The target was the hemerythrin HHE cation binding domain protein from Pseudomonadota.

Target sequence: MTKTALKPDMQHGEDAITLLTEDHKKVKKLFADFAKLAKGDGSDKAKAEVVRQICMELTIHAQAEEEIFYPAVRAAIKDDDLMDEADVEHAGAKNLIAQLEAMTPAHDHYDATVTVLGESIDHHVKEEEEKMFPKAKKAKVDTATLGAALTQRKHELQAERGEAEPPVKARKAKSR

Starting minibinder sequence: SEGDARMYLLKNLTWNQIGGDEELNQQFEDAIEELKKKGLSDEELLEEAFKVFLRLFMKYRRQQ

The two are predicted to dock like this:
């Protein structure tokens, strides 16, 4: 089947590992943005907006991984300890995200909670990129097919949260 | 201090994620006290303490 003949070369970077790595870079930048606000005299509003983006990106990323990427990798690499560690790391991050979503920047521990979440994510990203992704490649996981599924799922999750603004929403607004 | 706030938060995260297991919590506390003796920067201490949390959370889950 040659359905890939419809894909222009400029769609490269759509395999699962490339997509997830780009998510990691985006989140790392958001944590750096927060650190600048925390060191400077960044407003509470600016801090809250960066934290909102951090929590949104991580929630969507983790959910897509859990639904699509992790089941395929777990079946292929036969390394339950590595995959169980990833699950633990996701559980810890979700707890910290839930705490942040219940806080405002005025909370005494707001900045410290963001920093602890940042360490959690830094550790998790290193484990994925240095251990899980290479093993998935060696096991010949079909990352192109998973990449397409991840792309679609992330768009759906973004739309559910009002973060992706596809033209469909604009058309509905016009019909009112 | 901010370093103290980070450790307090990690302690609470650990307690929550290990189901309040007092023996595992004591192991966390003991490990953190040993880490504090090493003269680590606040960033290094957080990194090492987070690894302790993960190890104990993983230990808890294996016991379930």
């Amino acid at each position: 089947m040659t359905k890939t003949a419809l894909k222009p070369d400029m769609q490269h970077g759509e395999d699962a590992i490339t997509l997830l790595t780009e998510d990691h870079k985006k989140v790392k930048k958001l944590f750096a943005d927060f650190a600048k606000l925390a060191k400077g005299d960044g407003s509470d509003k600016a801090k809250a907006e960066v934290v909102r983006q951090i929590c949104m990106e991580l929630t969507i990323h983790a959910q897509a991984e859990e639904e699509i990427f992790y089941p395929a990798v777990r079946a292929a690499i036969k390394d339950d300890d590595l995959m169980d560690e990833a699950d633990v790391e996701h559980a810890g991050a979700k707890n910290l995200i839930a705490q942040l979503e219940a806080m405002t920047p005025a909370h005494d521990h707001y900045d410290a909670t963001v920093t602890v979440l940042g360490e959690s994510i830094d550790h998790h990203v290193k484990e994925e990129e240095e251990k899980m992704f290479p093993k998935a490649k060696k096991a010949k996981v079909d990352t192109a097919t998973l990449g397409a599924a991840l792309t679609q799922r992330k768009h759906e999750l973004q739309a559910e949260r009002g973060e992706a603004e596809p033209p469909v929403k604009a058309r509905k607004a016009k019909s009112r | 201090s901010e370093g103290d706030a980070r450790m307090y938060l990690l302690k609470n995260l650990t307690w929550n994620q290990i189901g309040g297991d007092e023996e595992l919590n004591q192991q966390f506390e003991d490990a953190i006290e040993e880490l504090k003796k090493k003269g680590l920067s606040d960033e290094e201490l957080l990194e090492e303490a987070f690894k302790v949390f993960l190890r104990l959370f993983m230990k808890y889950r294996r016991q379930q």

Every structure here was modeled, and every verdict on binding was a prediction from those models rather than a measurement.

## Variant 1: R61A

Binding was evaluated for R61A, which was predicted to hurt it. In the starting design, R61 on binder helix 3 lay against target V88, whereas alanine hardly reached that residue. The long aliphatic stem of arginine can cover a hydrophobic side chain, and losing that cover was the likely cost. The starting design remained the baseline.

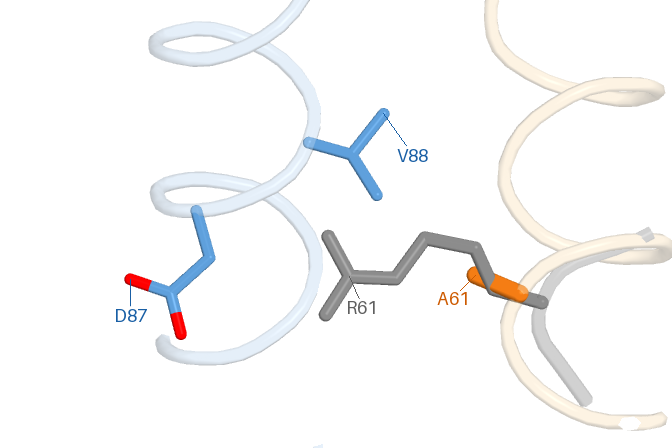
R61A near target D87 and V88, with the old side chain in gray, the new one in orange and target residues in blue. Dashes in these pictures mark polar contacts in a single prediction; the discussion ignores those that don't recur across predictions.

## Variant 2: L54W

Scored the L54W variant; the computed verdict was strongly detrimental. L54, on binder helix 3, had rested against target E89 and H123. With tryptophan there, the binder could not be placed reliably, so no new contacts could be read. The site may have required the particular shape of leucine, which a broad, rigid indole lacks. The edit was dropped.

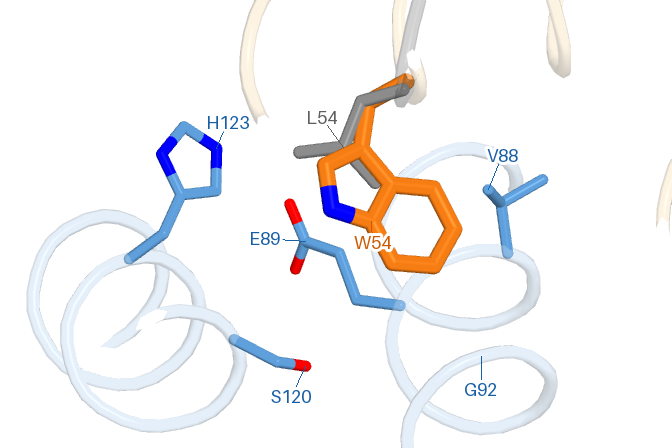
L54W laid onto the earlier design's pose, with target V88, E89, G92, S120 and H123.

## Variant 3: E47L

Variant E47L was annotated as sharply lowering predicted affinity. E47, on binder helix 3, had touched target E119, bringing two negative charges close together. Leucine removed that apparent repulsion, yet the model gave no dependable bound arrangement. A polar side chain may have suited this spot despite its charge, but the contacts did not explain the loss. The baseline kept E47.

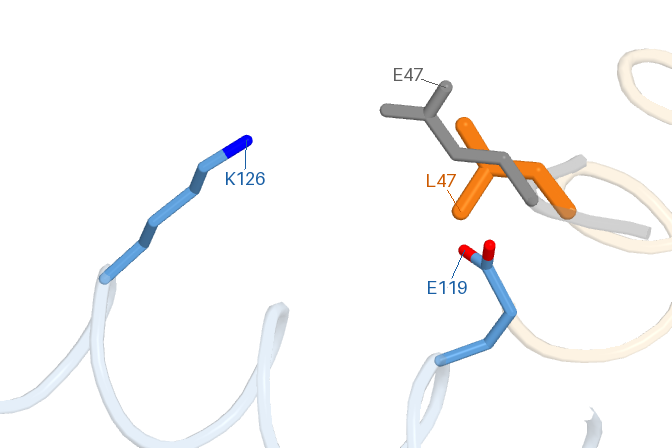
E47L with target E119 and K126.

## Variant 4: L54M

Under L54M, the modeled affinity of the binder moved steeply downward. The helix 3 leucine had met target E89 and H123, while the methionine variant had no trustworthy placement on the target. Methionine is hydrophobic and close to leucine in size, but unbranched and more flexible. Together with L54W, this suggested that hydrophobicity alone was not enough and that leucine's branched shape mattered. L54 stayed.

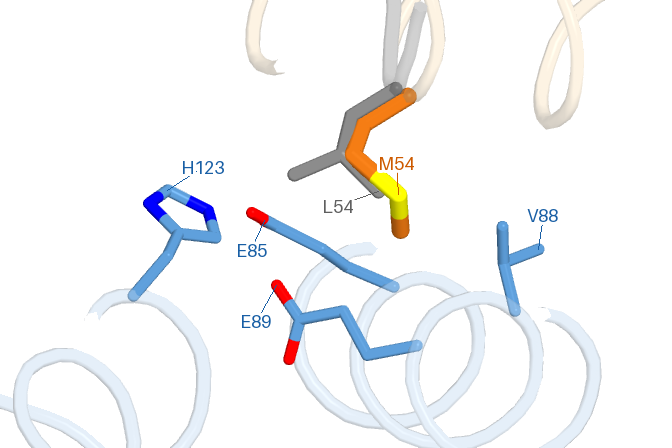
L54M among target E85, V88, E89 and H123.

## Variant 5: F57I

The F57I variant was predicted to bind the target far better. On binder helix 3, F57 had contacted target V88 and A91, and isoleucine kept only V88. Binder Q17 also lost its hydrogen bond to the backbone of target A91, so the contacts alone did not account for the gain. Possibly a compact aliphatic side chain sat more comfortably against the target helix than a ring did. F57I was carried forward as the new baseline.

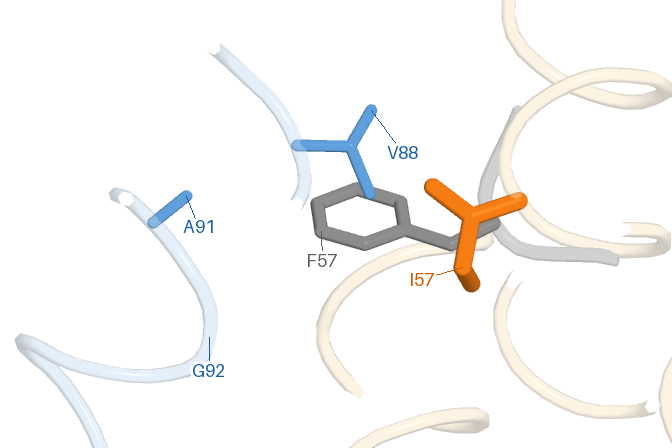
F57I beside target V88, A91 and G92.

## Variant 6: E2F

E2F was a large loss for predicted binding. In the new baseline, E2 at the start of binder helix 1 leaned on target A112 and hydrogen-bonded to target T115. Phenylalanine, whose ring cannot make that bond, found no consistent partner. Binder A5 also left target H109, and binder L46 left target T115 and V116, suggesting that the glutamate had helped seat this end of the interface. The edit was discarded.

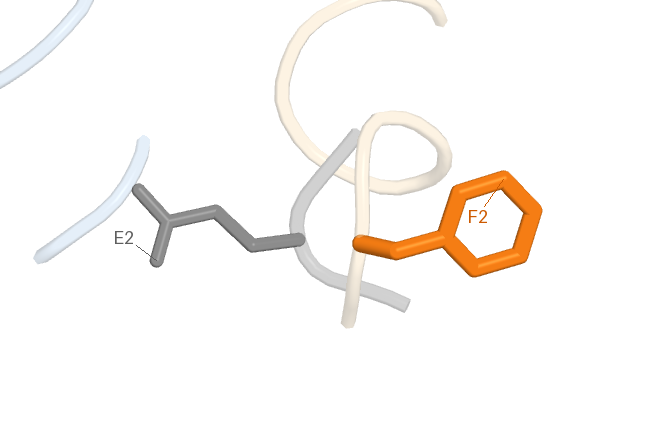
E2F with the old binder laid onto the new pose and no target residue close enough to be drawn.

## Variant 7: E47F

Binding was evaluated for E47F, which hurt it severely in the prediction. The helix 3 glutamate had sat against target E119, but phenylalanine only grazed target H123, and binder F50 lost its own contact with E119. Both hydrophobic replacements of E47 had now fared badly, so the nearby like charge seemed a poor reason to make this position nonpolar. The baseline was unchanged.

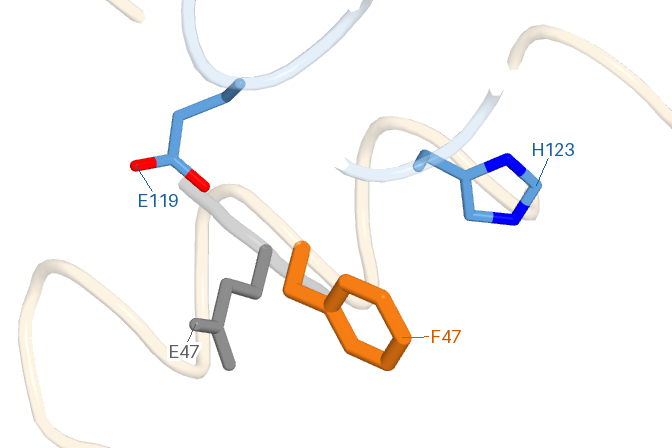
E47F with target E119 and H123.

## Variant 8: L46K

Scored the L46K variant; the predicted effect was highly detrimental. L46, on binder helix 3, had covered target T115, V116 and E119. Lysine could in principle pair with E119, but no credible complex emerged. Putting a charge against the threonine and valine probably cost more than any such pairing could return. The leucine was retained.

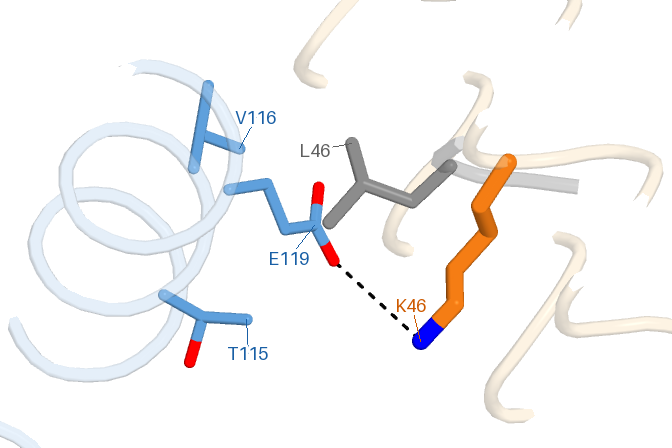
L46K next to target T115, V116 and E119.

## Variant 9: Q17K

Variant Q17K was annotated as strongly affinity-lowering in the model. In the baseline, Q17 on binder helix 1 only brushed target V88, A91 and G92. With lysine, the binder's position became uncertain. Such light contacts did little to explain so large a loss, although this uncharged patch would have offered a positive charge no partner. Q17 was kept.

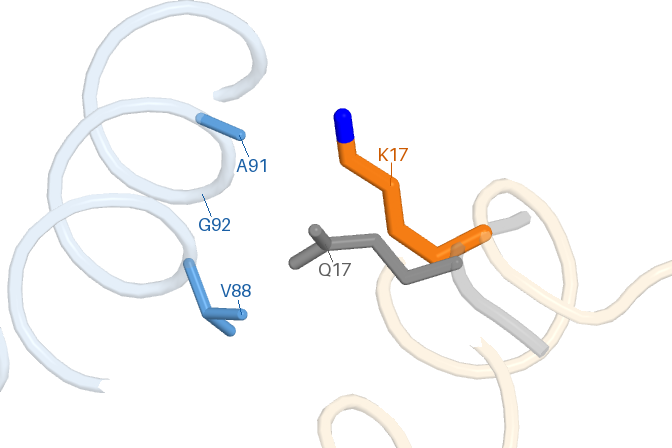
Q17K near target V88, A91 and G92.

## Variant 10: R61Y

Under R61Y, the computed affinity moved downward. The helix 3 arginine had lain on target V88, whereas tyrosine settled against target D84. Binder M58 picked up a contact with V88, but this evidently did not compensate. As with alanine, the loss coincided with position 61 giving up its hold on the valine, which pointed to that contact as the useful one. The edit was not adopted.

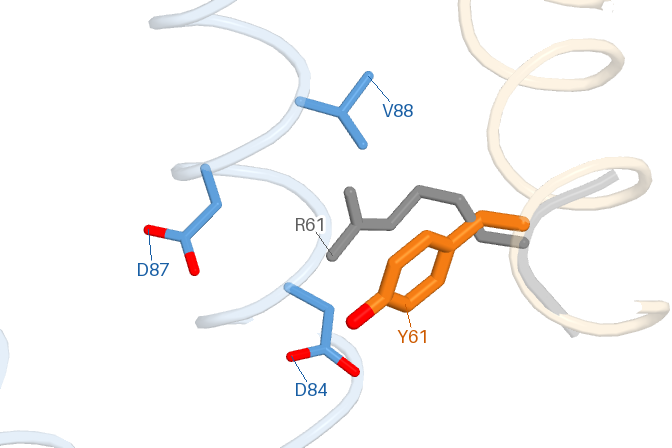
R61Y with target D84, D87 and V88.

## Variant 11: R6S

The R6S variant was expected to bind the target less well. R6, on binder helix 1, had stretched across target A112, T115 and V116, all of which serine scarcely reached. Binder A5 lost target H109, and binder L46 lost target T115 and V116. Binder N16 gained a hydrogen bond to target N95 and binder M58 a contact with target D81, but these apparently could not replace the long side chain's packing. R6 stayed in the baseline.

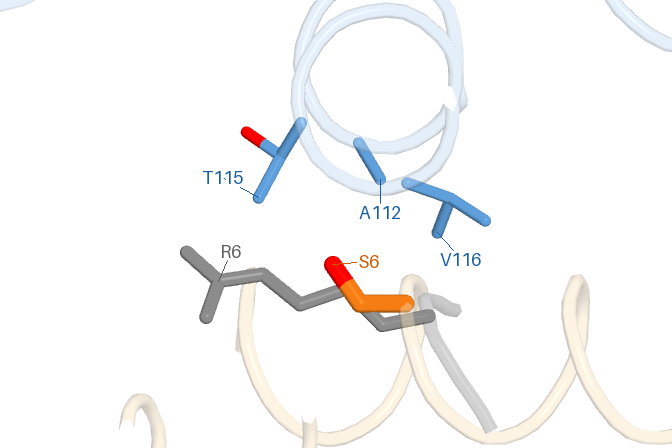
R6S beside target A112, T115 and V116.

## Variant 12: L9Y

L9Y was a major loss for modeled binding. L9, on binder helix 1, had nestled against target A112, T113 and V116, and the tyrosine variant yielded no well-defined binding mode. These small target side chains allow a neighboring helix to approach closely, so there was probably too little room for an aromatic ring with a polar tip. The edit was set aside.

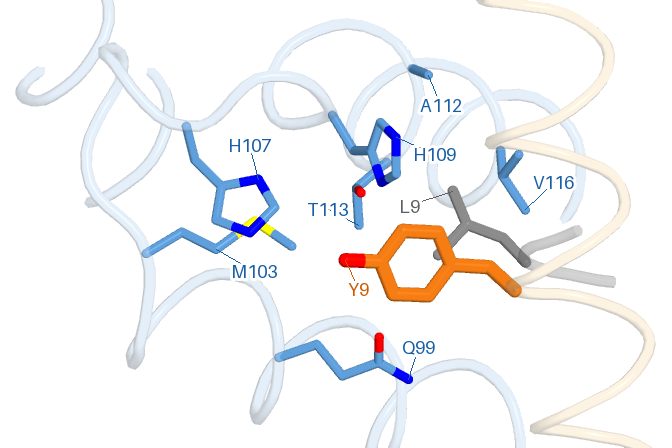
L9Y with nearby target residues including H109, A112, T113 and V116.

## Variant 13: F50Y

Binding was evaluated for F50Y, which was predicted to help it. F50, on binder helix 3, had contacted target E119, S120 and H123. Tyrosine kept these and also reached target E89, packing against it and forming a hydrogen bond. The added hydroxyl plausibly supplied the gain by giving the carboxylate a donor while preserving the ring's fit.

Elsewhere, binder F53 met target V88 and binder M58 met target D81, while binder E2 lost its hydrogen bond to target T115. F50Y joined F57I in the baseline.

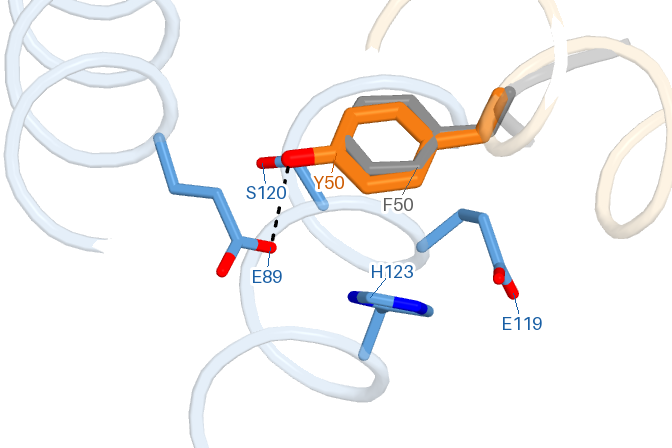
F50Y among target E89, E119, S120 and H123.

## Variant 14: M58V

Scored the M58V variant; the modeled verdict was severely detrimental. M58, on binder helix 3, had extended along target D81, D84 and E85. Valine touched E85 and V88 but no longer reached the aspartates. A new contact from binder K51 to target H123 and a salt bridge from binder R62 to target D84 did not rescue it. The shorter reach was a likely cause, perhaps compounded by valine's lower helix propensity. M58 was retained.

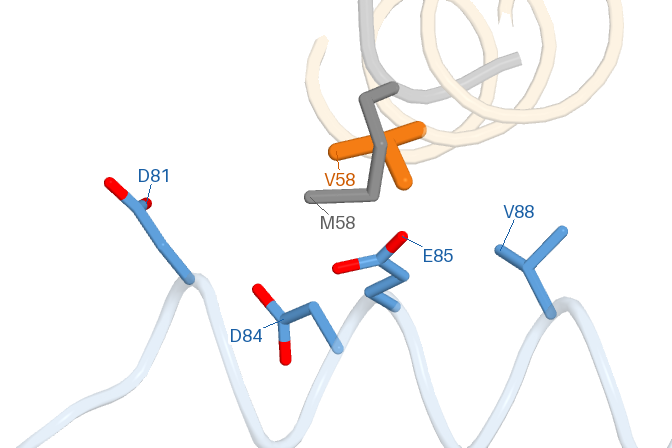
M58V with target D81, D84, E85 and V88.

## Variant 15: Y8F

Variant Y8F was annotated as roughly preserving predicted affinity. At this position on binder helix 1, tyrosine and phenylalanine both rested on target H109. The ring therefore appeared to provide the contact, with little contribution from the hydroxyl. With no clear gain, the baseline kept Y8.

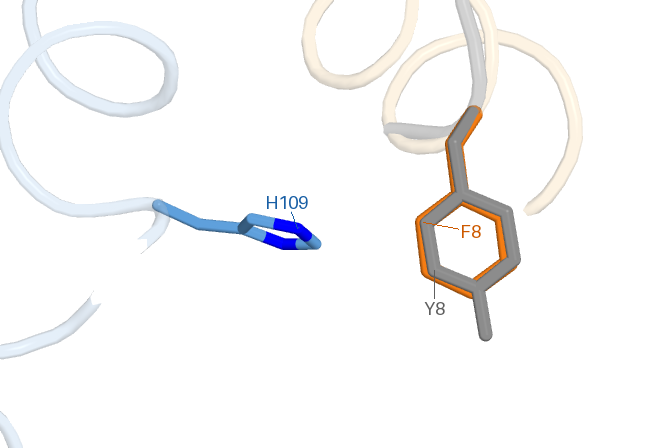
Y8F beside target H109.

## Variant 16: L9V

Under L9V, the predicted affinity moved upward. Valine on binder helix 1 touched the same target residues as leucine had: A112, T113 and V116. Binder E2 gained a hydrogen bond to the backbone of target A112, binder N16 gained one to target N95, and binder M58 reached target V88. Binder A5, L10 and F53 lost their contacts with target H109, V116 and V88, respectively.

The smaller side chain may have let helix 1 settle into a better position, a reading consistent with the loss seen for bulky tyrosine. L9V was added to the baseline.

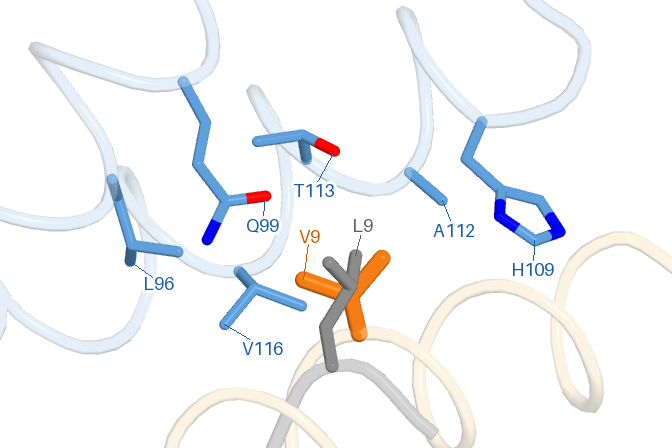
L9V with nearby target residues including H109, A112, T113 and V116.

## Variant 17: R61W

The R61W variant was predicted to bind the target about equally well. Tryptophan on binder helix 3 maintained arginine's contact with target V88 and added one with target D87. Alanine and tyrosine, tried on earlier baselines, had both let go of V88 and fared worse, so covering the valine seemed more important than carrying a positive charge. The baseline kept R61.

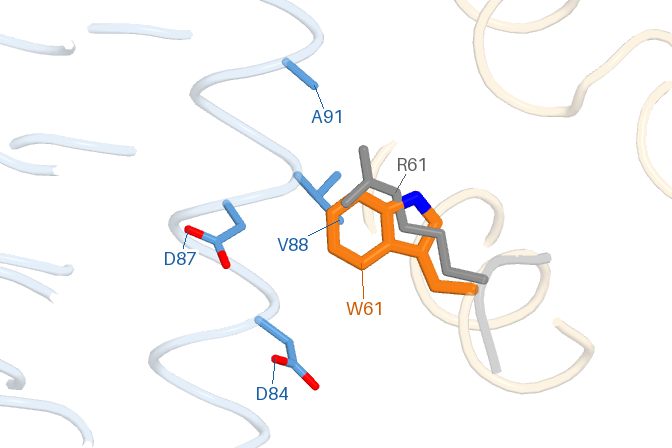
R61W with target D84, D87, V88 and A91.

## Final design

The best design was variant 16, which carried L9V, F50Y and F57I. It was predicted to bind far better than the starting design, and its interface was modeled with confidence.

Final sequence: SEGDARMYVLKNLTWNQIGGDEELNQQFEDAIEELKKKGLSDEELLEEAYKVFLRLIMKYRRQQ

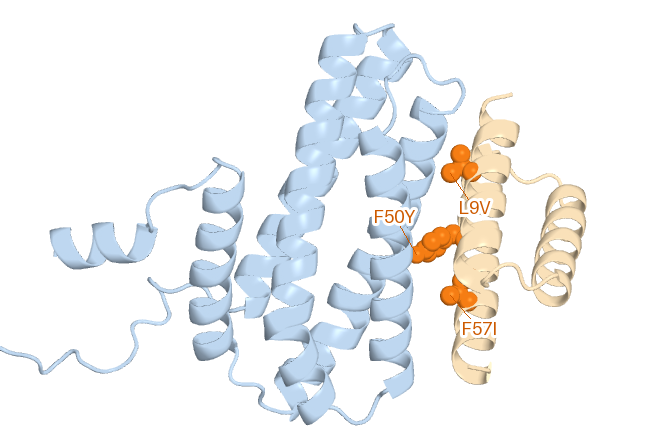
The whole final complex, with the target in pale blue, the binder in pale orange and the side chains that differ from the start as orange spheres.

## What the target wants from a binder

The predictions favored a close fit of binder helices 1 and 3 against the target's helical surface. Around target A112, T113, T115 and V116, they preferred a small branched valine at binder position 9, a long arginine at 6, a hydrogen-bonding glutamate at 2 and a hydrophobic leucine at 46. Either aromatic ring tried at binder position 8 served against target H109.

Along helix 3, they favored tyrosine at 50 to hydrogen-bond with target E89, leucine at 54 against target E89 and H123, and a long, flexible methionine at 58 beside target D84 and E85. Target V88 was best met by a compact isoleucine at 57 and by a side chain at 61 able to cover it, either arginine or tryptophan. Binder L13 lay on target G92, N95 and L96, binder N16 hydrogen-bonded to N95, and binder R62 formed a salt bridge with target D81, though none of these positions was edited.

The predictions disfavored aromatic rings at binder positions 2, 9, 54 and 57, methionine at 54, tyrosine at 61, lysine at 17 or 46, and short side chains at 6, 58 or 61. They also argued against replacing binder E47 with a hydrophobic residue, despite its closeness to the like charge of target E119.